# Nanobody substitutions against a CXXX repeat peptide modification system protein

The target was a bacterial CXXX repeat peptide modification system protein.

Target sequence: MKREKVGVVTKEEGEEILKLYERKLALKEILPSLNSGLLSDEQKNELYEKVLLDTGRTNSAFQLWWDKKSSKYNWKFVENGQWTIDFDTNEIFLVTN

Starting nanobody, numbered sequentially rather than by an antibody scheme: EVQLVESGGGLVQPGGSLRLSCTASGMTGEIYVMGWYRQAPGNQRELAATILENGDTIYADSVKGRFTISRDKNTVYLQMNSLKPEDTAVYYCHLFAWYWGGNVKEYWGQGTQVTVSS

In silico complex, binder last:
């Protein structure tokens, strides 16, 4: 696995994507926690549908951030490569195998 | 330390109204789900109403059209109209919060009594 710095985003941009990332993780943890609650089957189904919709919206916002920033900054791209961010430094890396 | 402070319970006549409030203090995380469960004597605790961070709501069928849940930051409100003796219960504030790192925690209030006299 090779890792090449290809850019950096602003502190504000990095905070944006970090918040979305943490929310993605939190929603994954909330879904199983709802099974331990005092909910009827109908209430479970309704709540699960709402949390799944929110998860989908959060995932879409996360992808939109990547699309917008890659267009704004024109980071180096290779086929089968993947961009990552270092949340401490806001640096963008291209990861290839 | 996280504390849920409930208020607004009491004694009311059938057909009356009450407004419950619950404020989460000491929070360093983000509240995702916040609402009210209730427990009548001899019954299991059940969901009355809950509100998600995006404003979506879920109500028990028995309270739909009579109860309205709303939220302002770390405070949740339950407007209870057209109260019936069947609504007599201890009402518990409940929330899920998430923290940096994706950790999720569940919190319960001490409960506030609502009594609807026949």
């Amino acid at each position: 696995m090779k890792r090449e710095k290809v850019g950096v985003v602003t502190k504000e941009e990095g905070e944006e994507i970090l918040k979305l990332y943490e929310r993605k993780l939190a929603l994954k943890e909330i879904l199983p926690s709802l099974n331990s609650g005092l909910l009827s089957d109908e209430q479970k189904n309704e709540l699960y549908e709402k949390v799944l919709l929110d998860t989908g919206r959060t995932n879409s916002a996360f992808q939109l951030w990547w699309d917008k920033k890659s267009s704004k900054y024109n980071w180096k791209f290779v086929e089968n490569g993947q961009w990552t961010i270092d949340f401490d430094t806001n640096e963008i890396f291209l990861v290839t195998n | 330390e996280v504390q849920l402070v409930e208020s607004g319970g009491g004694l009311v006549q059938p057909g009356g109204s009450l407004r419950l409030s619950c404020t989460a203090s000491g929070m360093t995380g983000e509240i995702y789900v916040m609402g009210w469960y209730r427990q009548a004597p001899g019954n299991q605790r059940e969901l009355a109403a809950t509100i998600l961070e995006n404003g979506d709501t879920i109500y028990a069928d028995s309270v739909k059209g009579r109860f309205t849940i709303s939220r302002d930051k770390n405070t949740v409100y339950l407007q209870m109209n057209s109260l019936k003796p069947e609504d007599t219960a201890v009402y518990y504030c409940h929330l899920f919060a998430w923290y940096w790192g994706g950790n999720v925690k569940e919190y319960w209030g001490q409960g506030t009594q609502v009594t609807v006299s026949s």

Every structure and outcome here was a computed prediction, unconfirmed by experiment.

## Round 1

With the binder substitutions Tyr99 to Asp and Gly101 to Ala, predicted binding fell sharply. In the starting CDR3, Tyr99 had no steady contact, while the Gly101 backbone hydrogen-bonded to target Glu22. The variant could not be placed reliably on the target, and neither substitution could be blamed individually.

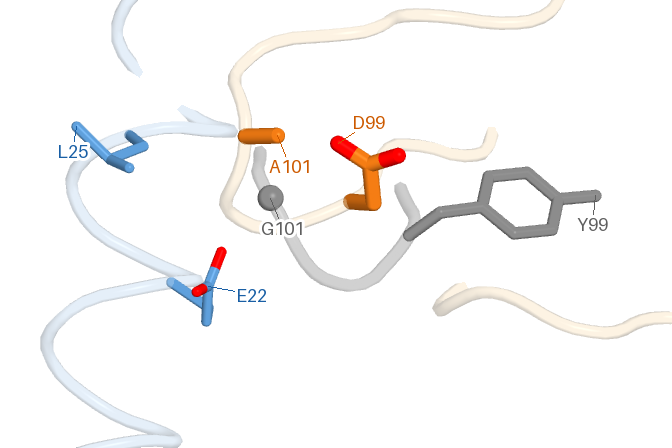
Tyr99 to Asp and Gly101 to Ala overlaid on the earlier pose, with old side chains gray, new ones orange, and target Glu22 and Leu25 blue. The close-ups each come from a single predicted structure, whose polar contacts are dashed; the description keeps to bonds found in a majority of the models.

## Round 2

Changing Tyr32 to Gln and Gly101 to Thr badly hurt predicted binding. Tyr32, in CDR1, had rested against target Arg23, Leu27, Ile30 and Val51 and hydrogen-bonded to Asp54. No dependable complex emerged afterward. Removing an aromatic ring from this largely hydrophobic patch was a plausible cause, though Thr101 may have contributed.

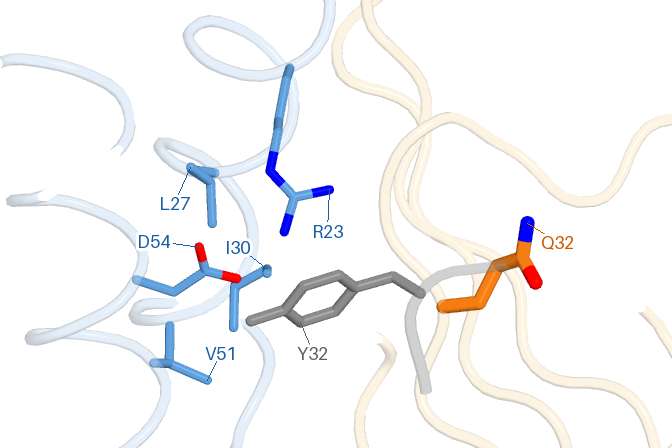
Tyr32 to Gln, with target Arg23, Leu27, Ile30, Val51 and Asp54.

## Round 3

When Leu52 to Arg was made, predicted affinity dropped steeply. This CDR2 leucine had lain against target Leu47 and Lys50, whereas the variant's placement was uncertain. Arginine probably fitted poorly because it brought a positive charge beside a lysine and a nonpolar side chain.

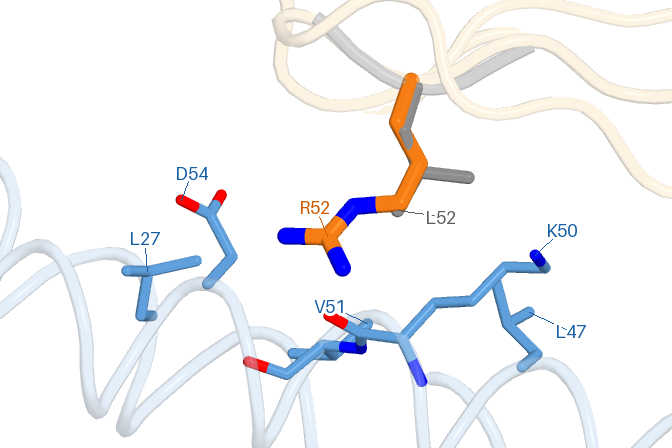
Leu52 to Arg overlaid on the earlier pose, with target Leu27, Leu47, Lys50, Val51 and Asp54.

## Round 4

The Gly102 to Val variant underperformed the incumbent, still the starting design, in predicted binding. Gly102 in CDR3 had only grazed target Glu22, Leu25, Ala26 and Glu29, yet valine left no reliable binding arrangement. The loop may have needed glycine's small size or backbone freedom beside this helix.

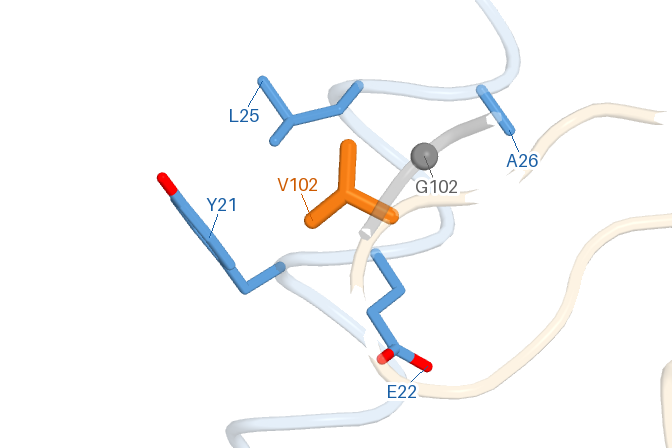
Gly102 to Val, with target Tyr21, Glu22, Leu25 and Ala26.

## Round 5

Introducing Ile58 to Phe gave a large decline in predicted binding. The CDR2 isoleucine had nestled against target Glu46, Leu47 and Lys50, and the variant could not be positioned with confidence. Both side chains are hydrophobic, so the ring's bulk or shape was the likelier problem.

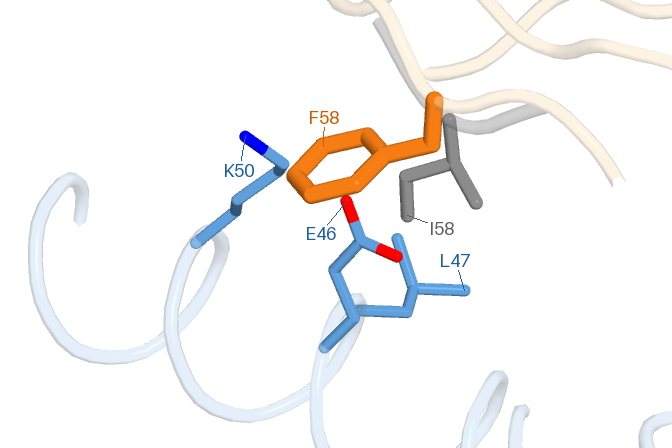
Ile58 to Phe overlaid on the earlier pose, with target Glu46, Leu47 and Lys50.

## Round 6

For predicted binding, Glu53 to Ala with Phe96 to Pro was very harmful. Glu53 in CDR2 had formed a salt bridge with target Arg23, and Phe96 in CDR3 had leaned on target Ser33. The variant gave no trustworthy complex. The lost charge, the lost ring or proline's backbone restriction could each have mattered. The starting design remained the incumbent.

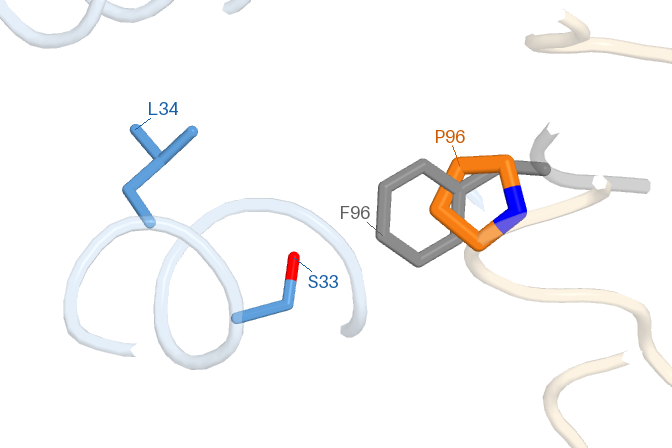
Phe96 to Pro, with target Ser33 and Leu34.

## Round 7

With Val33 to Leu and Asn54 to Ser, predicted binding went up, and both were carried forward. Val33 in CDR1 had lacked a steady partner, but the longer leucine reached target Leu47. Binder position 54 only brushed target Arg57 before and after. Elsewhere, target Lys19 gained a salt bridge with binder Glu30 and contact with binder Trp98. Added hydrophobic packing may have helped, but neither substitution was tested alone.

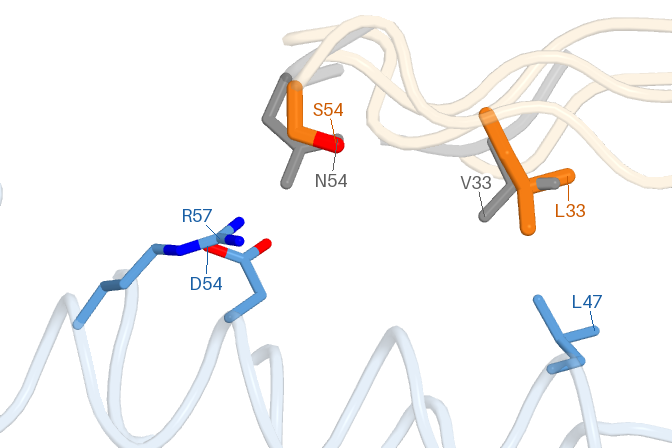
Val33 to Leu and Asn54 to Ser, with target Leu47, Asp54 and Arg57.

## Round 8

The Trp98 to Phe substitution helped predicted binding and entered the incumbent. The CDR3 tryptophan had covered target Lys19, Glu22, Arg23 and Ala26, a mostly charged surface. Phenylalanine instead met target Ala26 and Leu27, which probably suited a nonpolar ring better. Binder Asp56 also gained a salt bridge with target Lys50, while binder Trp100 lost its packing against target Leu18.

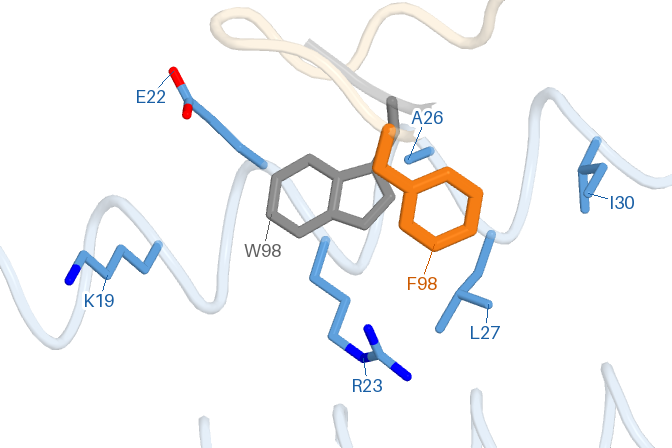
Trp98 to Phe, with target Lys19, Glu22, Arg23, Ala26, Leu27 and Ile30.

## Round 9

When Glu53 to Asp was made, predicted affinity was roughly preserved, and the incumbent stayed. The shorter acid still paired with target Arg23 and still sat near the like-charged target Asp54. Other binder residues gained contacts with target Glu22 and Arg23 but lost some with Lys50. Charge seemed to matter more here than length.

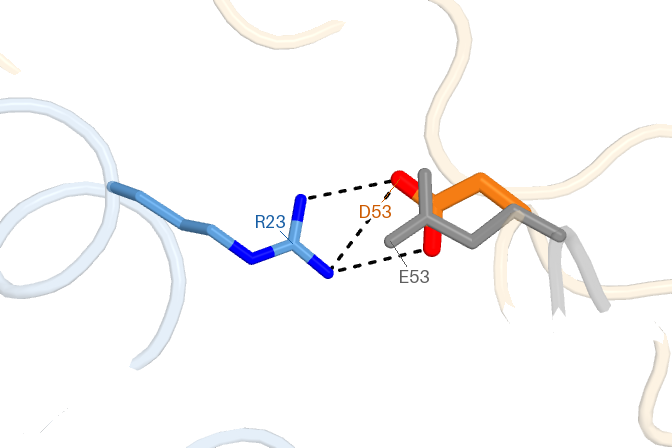
Glu53 to Asp, with target Arg23.

## Round 10

The Thr57 to Ile variant paralleled the incumbent in predicted binding and was not kept. Either side chain at this CDR2 position merely skimmed target Lys50, so the extra hydrophobic surface probably had little to bury against.

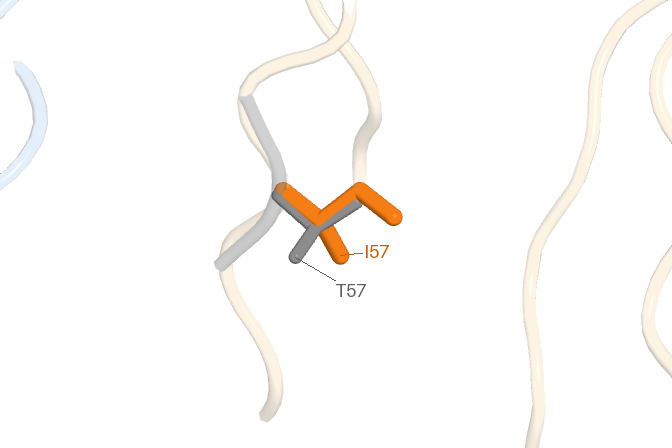
Thr57 to Ile, with no target residue near enough to be drawn.

## Round 11

Introducing Asn103 to His produced no real shift in predicted binding, so asparagine stayed. Both residues made only glancing contact with target Glu29. A new hydrogen bond between the backbones of binder Gly102 and target Ala26 brought no evident benefit.

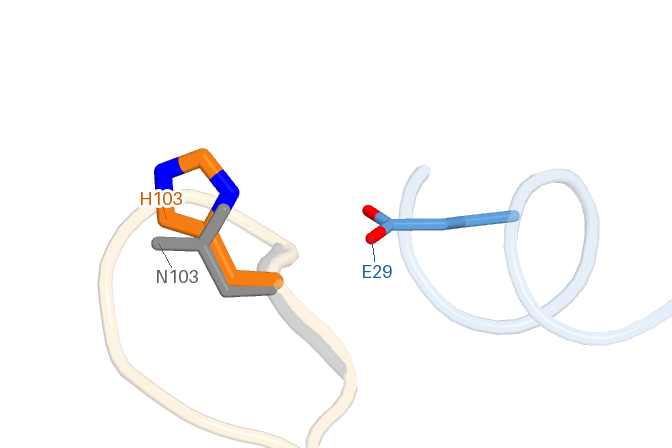
Asn103 to His, with target Glu29.

## Round 12

For predicted binding, Glu30 to Asp with Leu33 to Ala was harmful, and the pair was dropped. By now binder Glu30 had no steady contact, and aspartate made none either. Leu33 lightly touched target Leu47, which alanine no longer did, while the backbone of the binder's own Leu47 gained a hydrogen bond to target Gln43. These small differences did not clearly explain the decline.

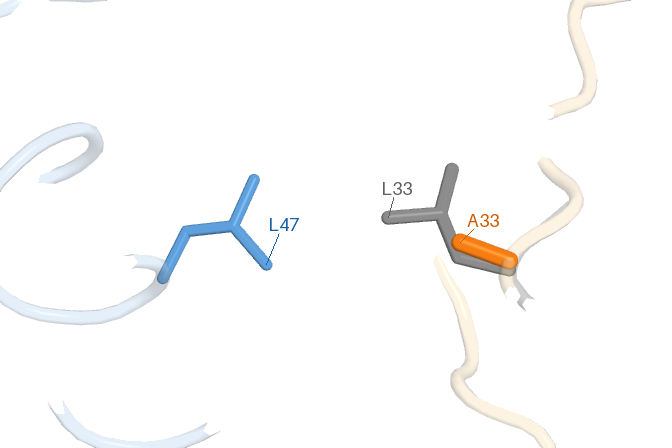
Leu33 to Ala, with target Leu47.

## Round 13

With Gly101 to Glu, predicted binding stayed about level, and the incumbent was unchanged. The hydrogen bond to target Glu22 survived, presumably because it came from the binder's backbone. Glycine was thus not essential here, which suggested, without proving, that the accompanying substitutions mattered in rounds 1 and 2.

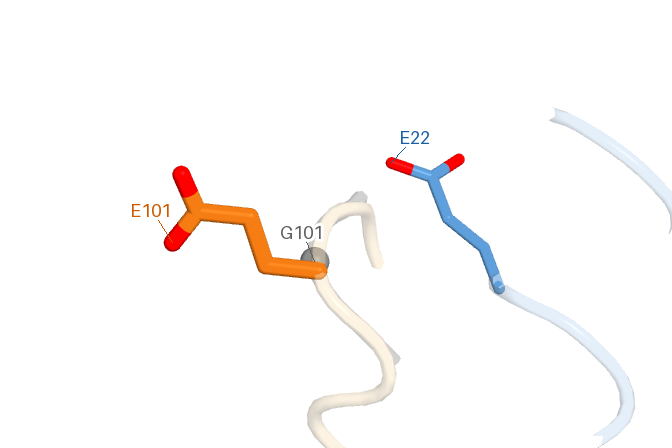
Gly101 to Glu, with target Glu22.

## Round 14

The Glu53 to Arg substitution hurt predicted binding and was discarded. It replaced the salt bridge to target Arg23 with two neighboring positive charges. Binder Glu30 paired with that arginine instead, while binder Asp56 lost its bridge to target Lys50. Together with the tolerated aspartate, this pointed to a preference for an acid at position 53.

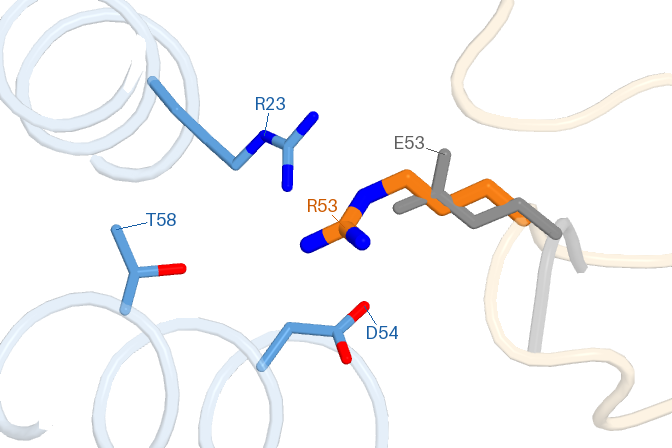
Glu53 to Arg, with target Arg23, Asp54 and Thr58.

## Round 15

When Trp100 to Arg was made, predicted affinity climbed, and the variant became the incumbent. The CDR3 tryptophan had been only loosely in touch with target Leu18 and Glu22, whereas arginine formed a salt bridge with Glu22. A complementary charge apparently offered more than a large ring with little to rest on.

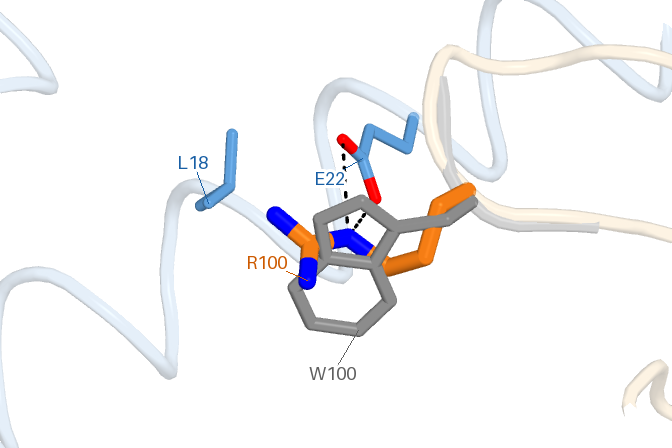
Trp100 to Arg, with target Leu18 and Glu22.

## Round 16

The Gly102 to Ser variant underperformed the incumbent in predicted binding and was set aside. Serine pressed against target Leu25, which glycine had only grazed, and binder Leu33 and Leu52 gained packing with target Leu47. However, binder Asp56 lost its salt bridge to target Lys50, and binder Val104 its backbone hydrogen bond to target Glu29. As with valine at position 102, adding a side chain may have disturbed how the loop sat.

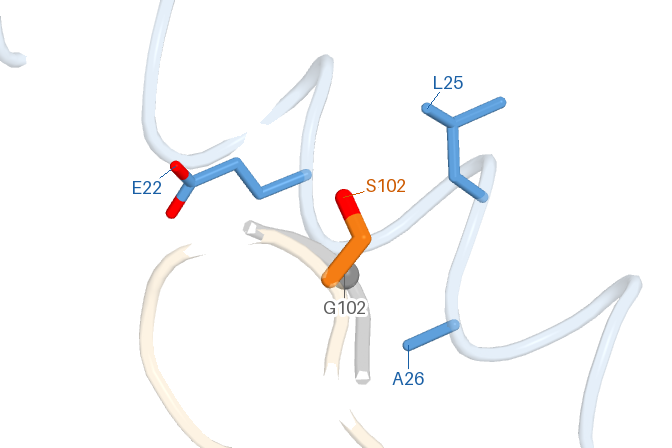
Gly102 to Ser, with target Glu22, Leu25 and Ala26.

## Round 17

Introducing Val104 to Met caused a large decline in predicted binding, so valine stayed. Methionine kept this CDR3 position's contacts with target Glu29 and Ile30, including the backbone hydrogen bond, but lost Ala26. Binder Leu33 and Leu52 gained packing with target Leu47. Compact, branched valine may have fitted the helix better, although the contacts did not account for so large a loss.

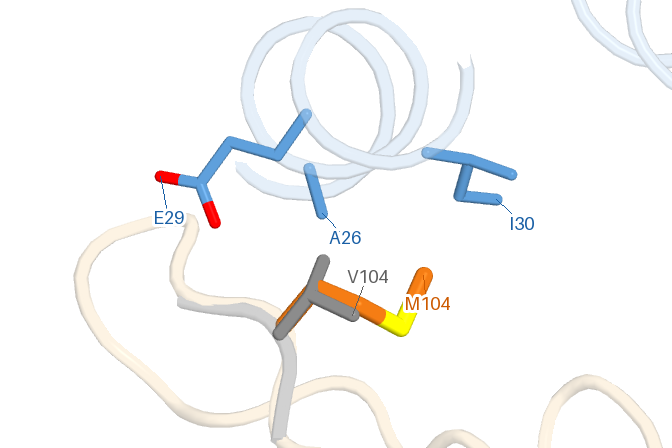
Val104 to Met, with target Ala26, Glu29 and Ile30.

## Round 18

For predicted binding, Ile58 to Val was essentially inconsequential, and it was not adopted. Valine retained contact with target Glu46, Leu47 and Lys50 and added Gln43, which also gained a hydrogen bond from the backbone of binder Leu47. The site seemed to accept a slightly smaller branched residue far more readily than phenylalanine.

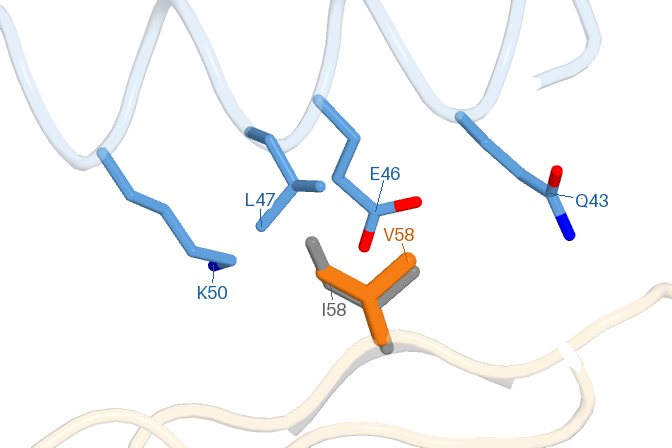
Ile58 to Val, with target Gln43, Glu46, Leu47 and Lys50.

## Round 19

With Phe98 to Trp, predicted binding went down, and phenylalanine was retained. The larger ring gave up target Leu27 and Ile30 and returned to Lys19, Glu22 and Arg23, keeping Ala26. Binder Phe96 also lost contact with target Ile30. This reversal supported the inference from round 8 that the smaller ring reached the hydrophobic patch better.

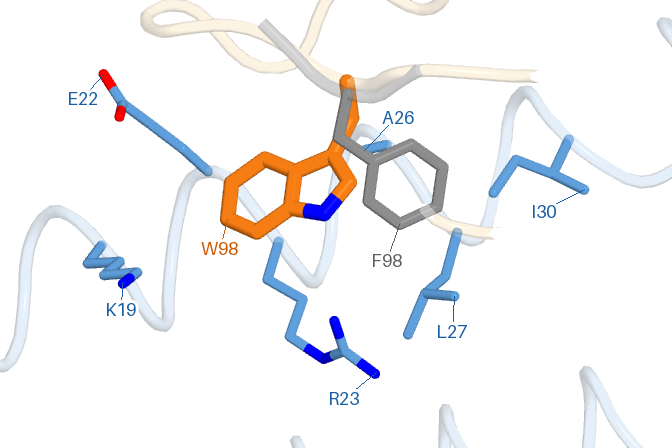
Phe98 to Trp, with target Lys19, Glu22, Arg23, Ala26, Leu27 and Ile30.

## The final design and what the predictions favored

The best design was the incumbent from round 15, carrying Val33 to Leu, Asn54 to Ser, Trp98 to Phe and Trp100 to Arg. Its predicted binding was far better than the starting design's, and its interface was modelled with confidence.

Final sequence: EVQLVESGGGLVQPGGSLRLSCTASGMTGEIYLMGWYRQAPGNQRELAATILESGDTIYADSVKGRFTISRDKNTVYLQMNSLKPEDTAVYYCHLFAFYRGGNVKEYWGQGTQVTVSS

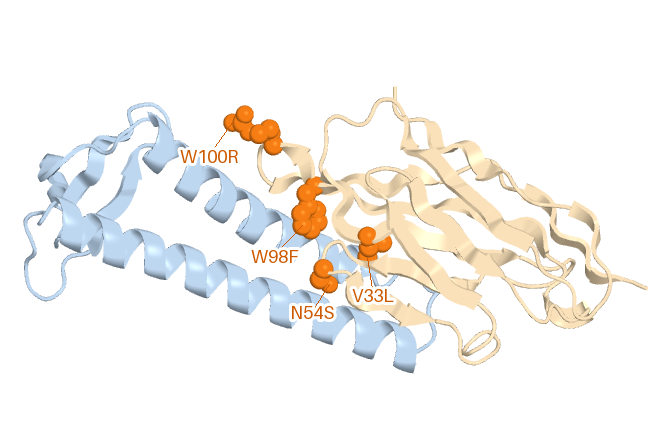
The whole final complex, with the target pale blue, the binder pale orange and side chains that differ from the start as orange spheres.

The predictions favored well-fitted hydrophobic side chains against the target's helices. Binder Tyr32, Phe96, Phe98 and Val104 covered the surface around target Ala26, Leu27 and Ile30, although the first two were never changed alone. Near target Leu47 and Lys50, the preference was for leucine at binder position 52, isoleucine or valine at 58, and possibly leucine at 33. Framework residues, including binder Tyr37, Leu47 and Trp108, met the target loop bearing Leu38 and Leu39, but went untested.

Around this packing, the predictions favored complementary charges: an acid at binder position 53 for target Arg23, and arginine at 100 for target Glu22. Binder Asp56, never itself substituted, paired with target Lys50. Binder positions 57, 101 and 103 each tolerated a single substitution without gain. The changes predicted to weaken binding on their own, and so the ones to avoid, were arginine at 52 or 53, valine or serine in place of Gly102, and extra bulk in the form of phenylalanine at 58, tryptophan at 98 or methionine at 104.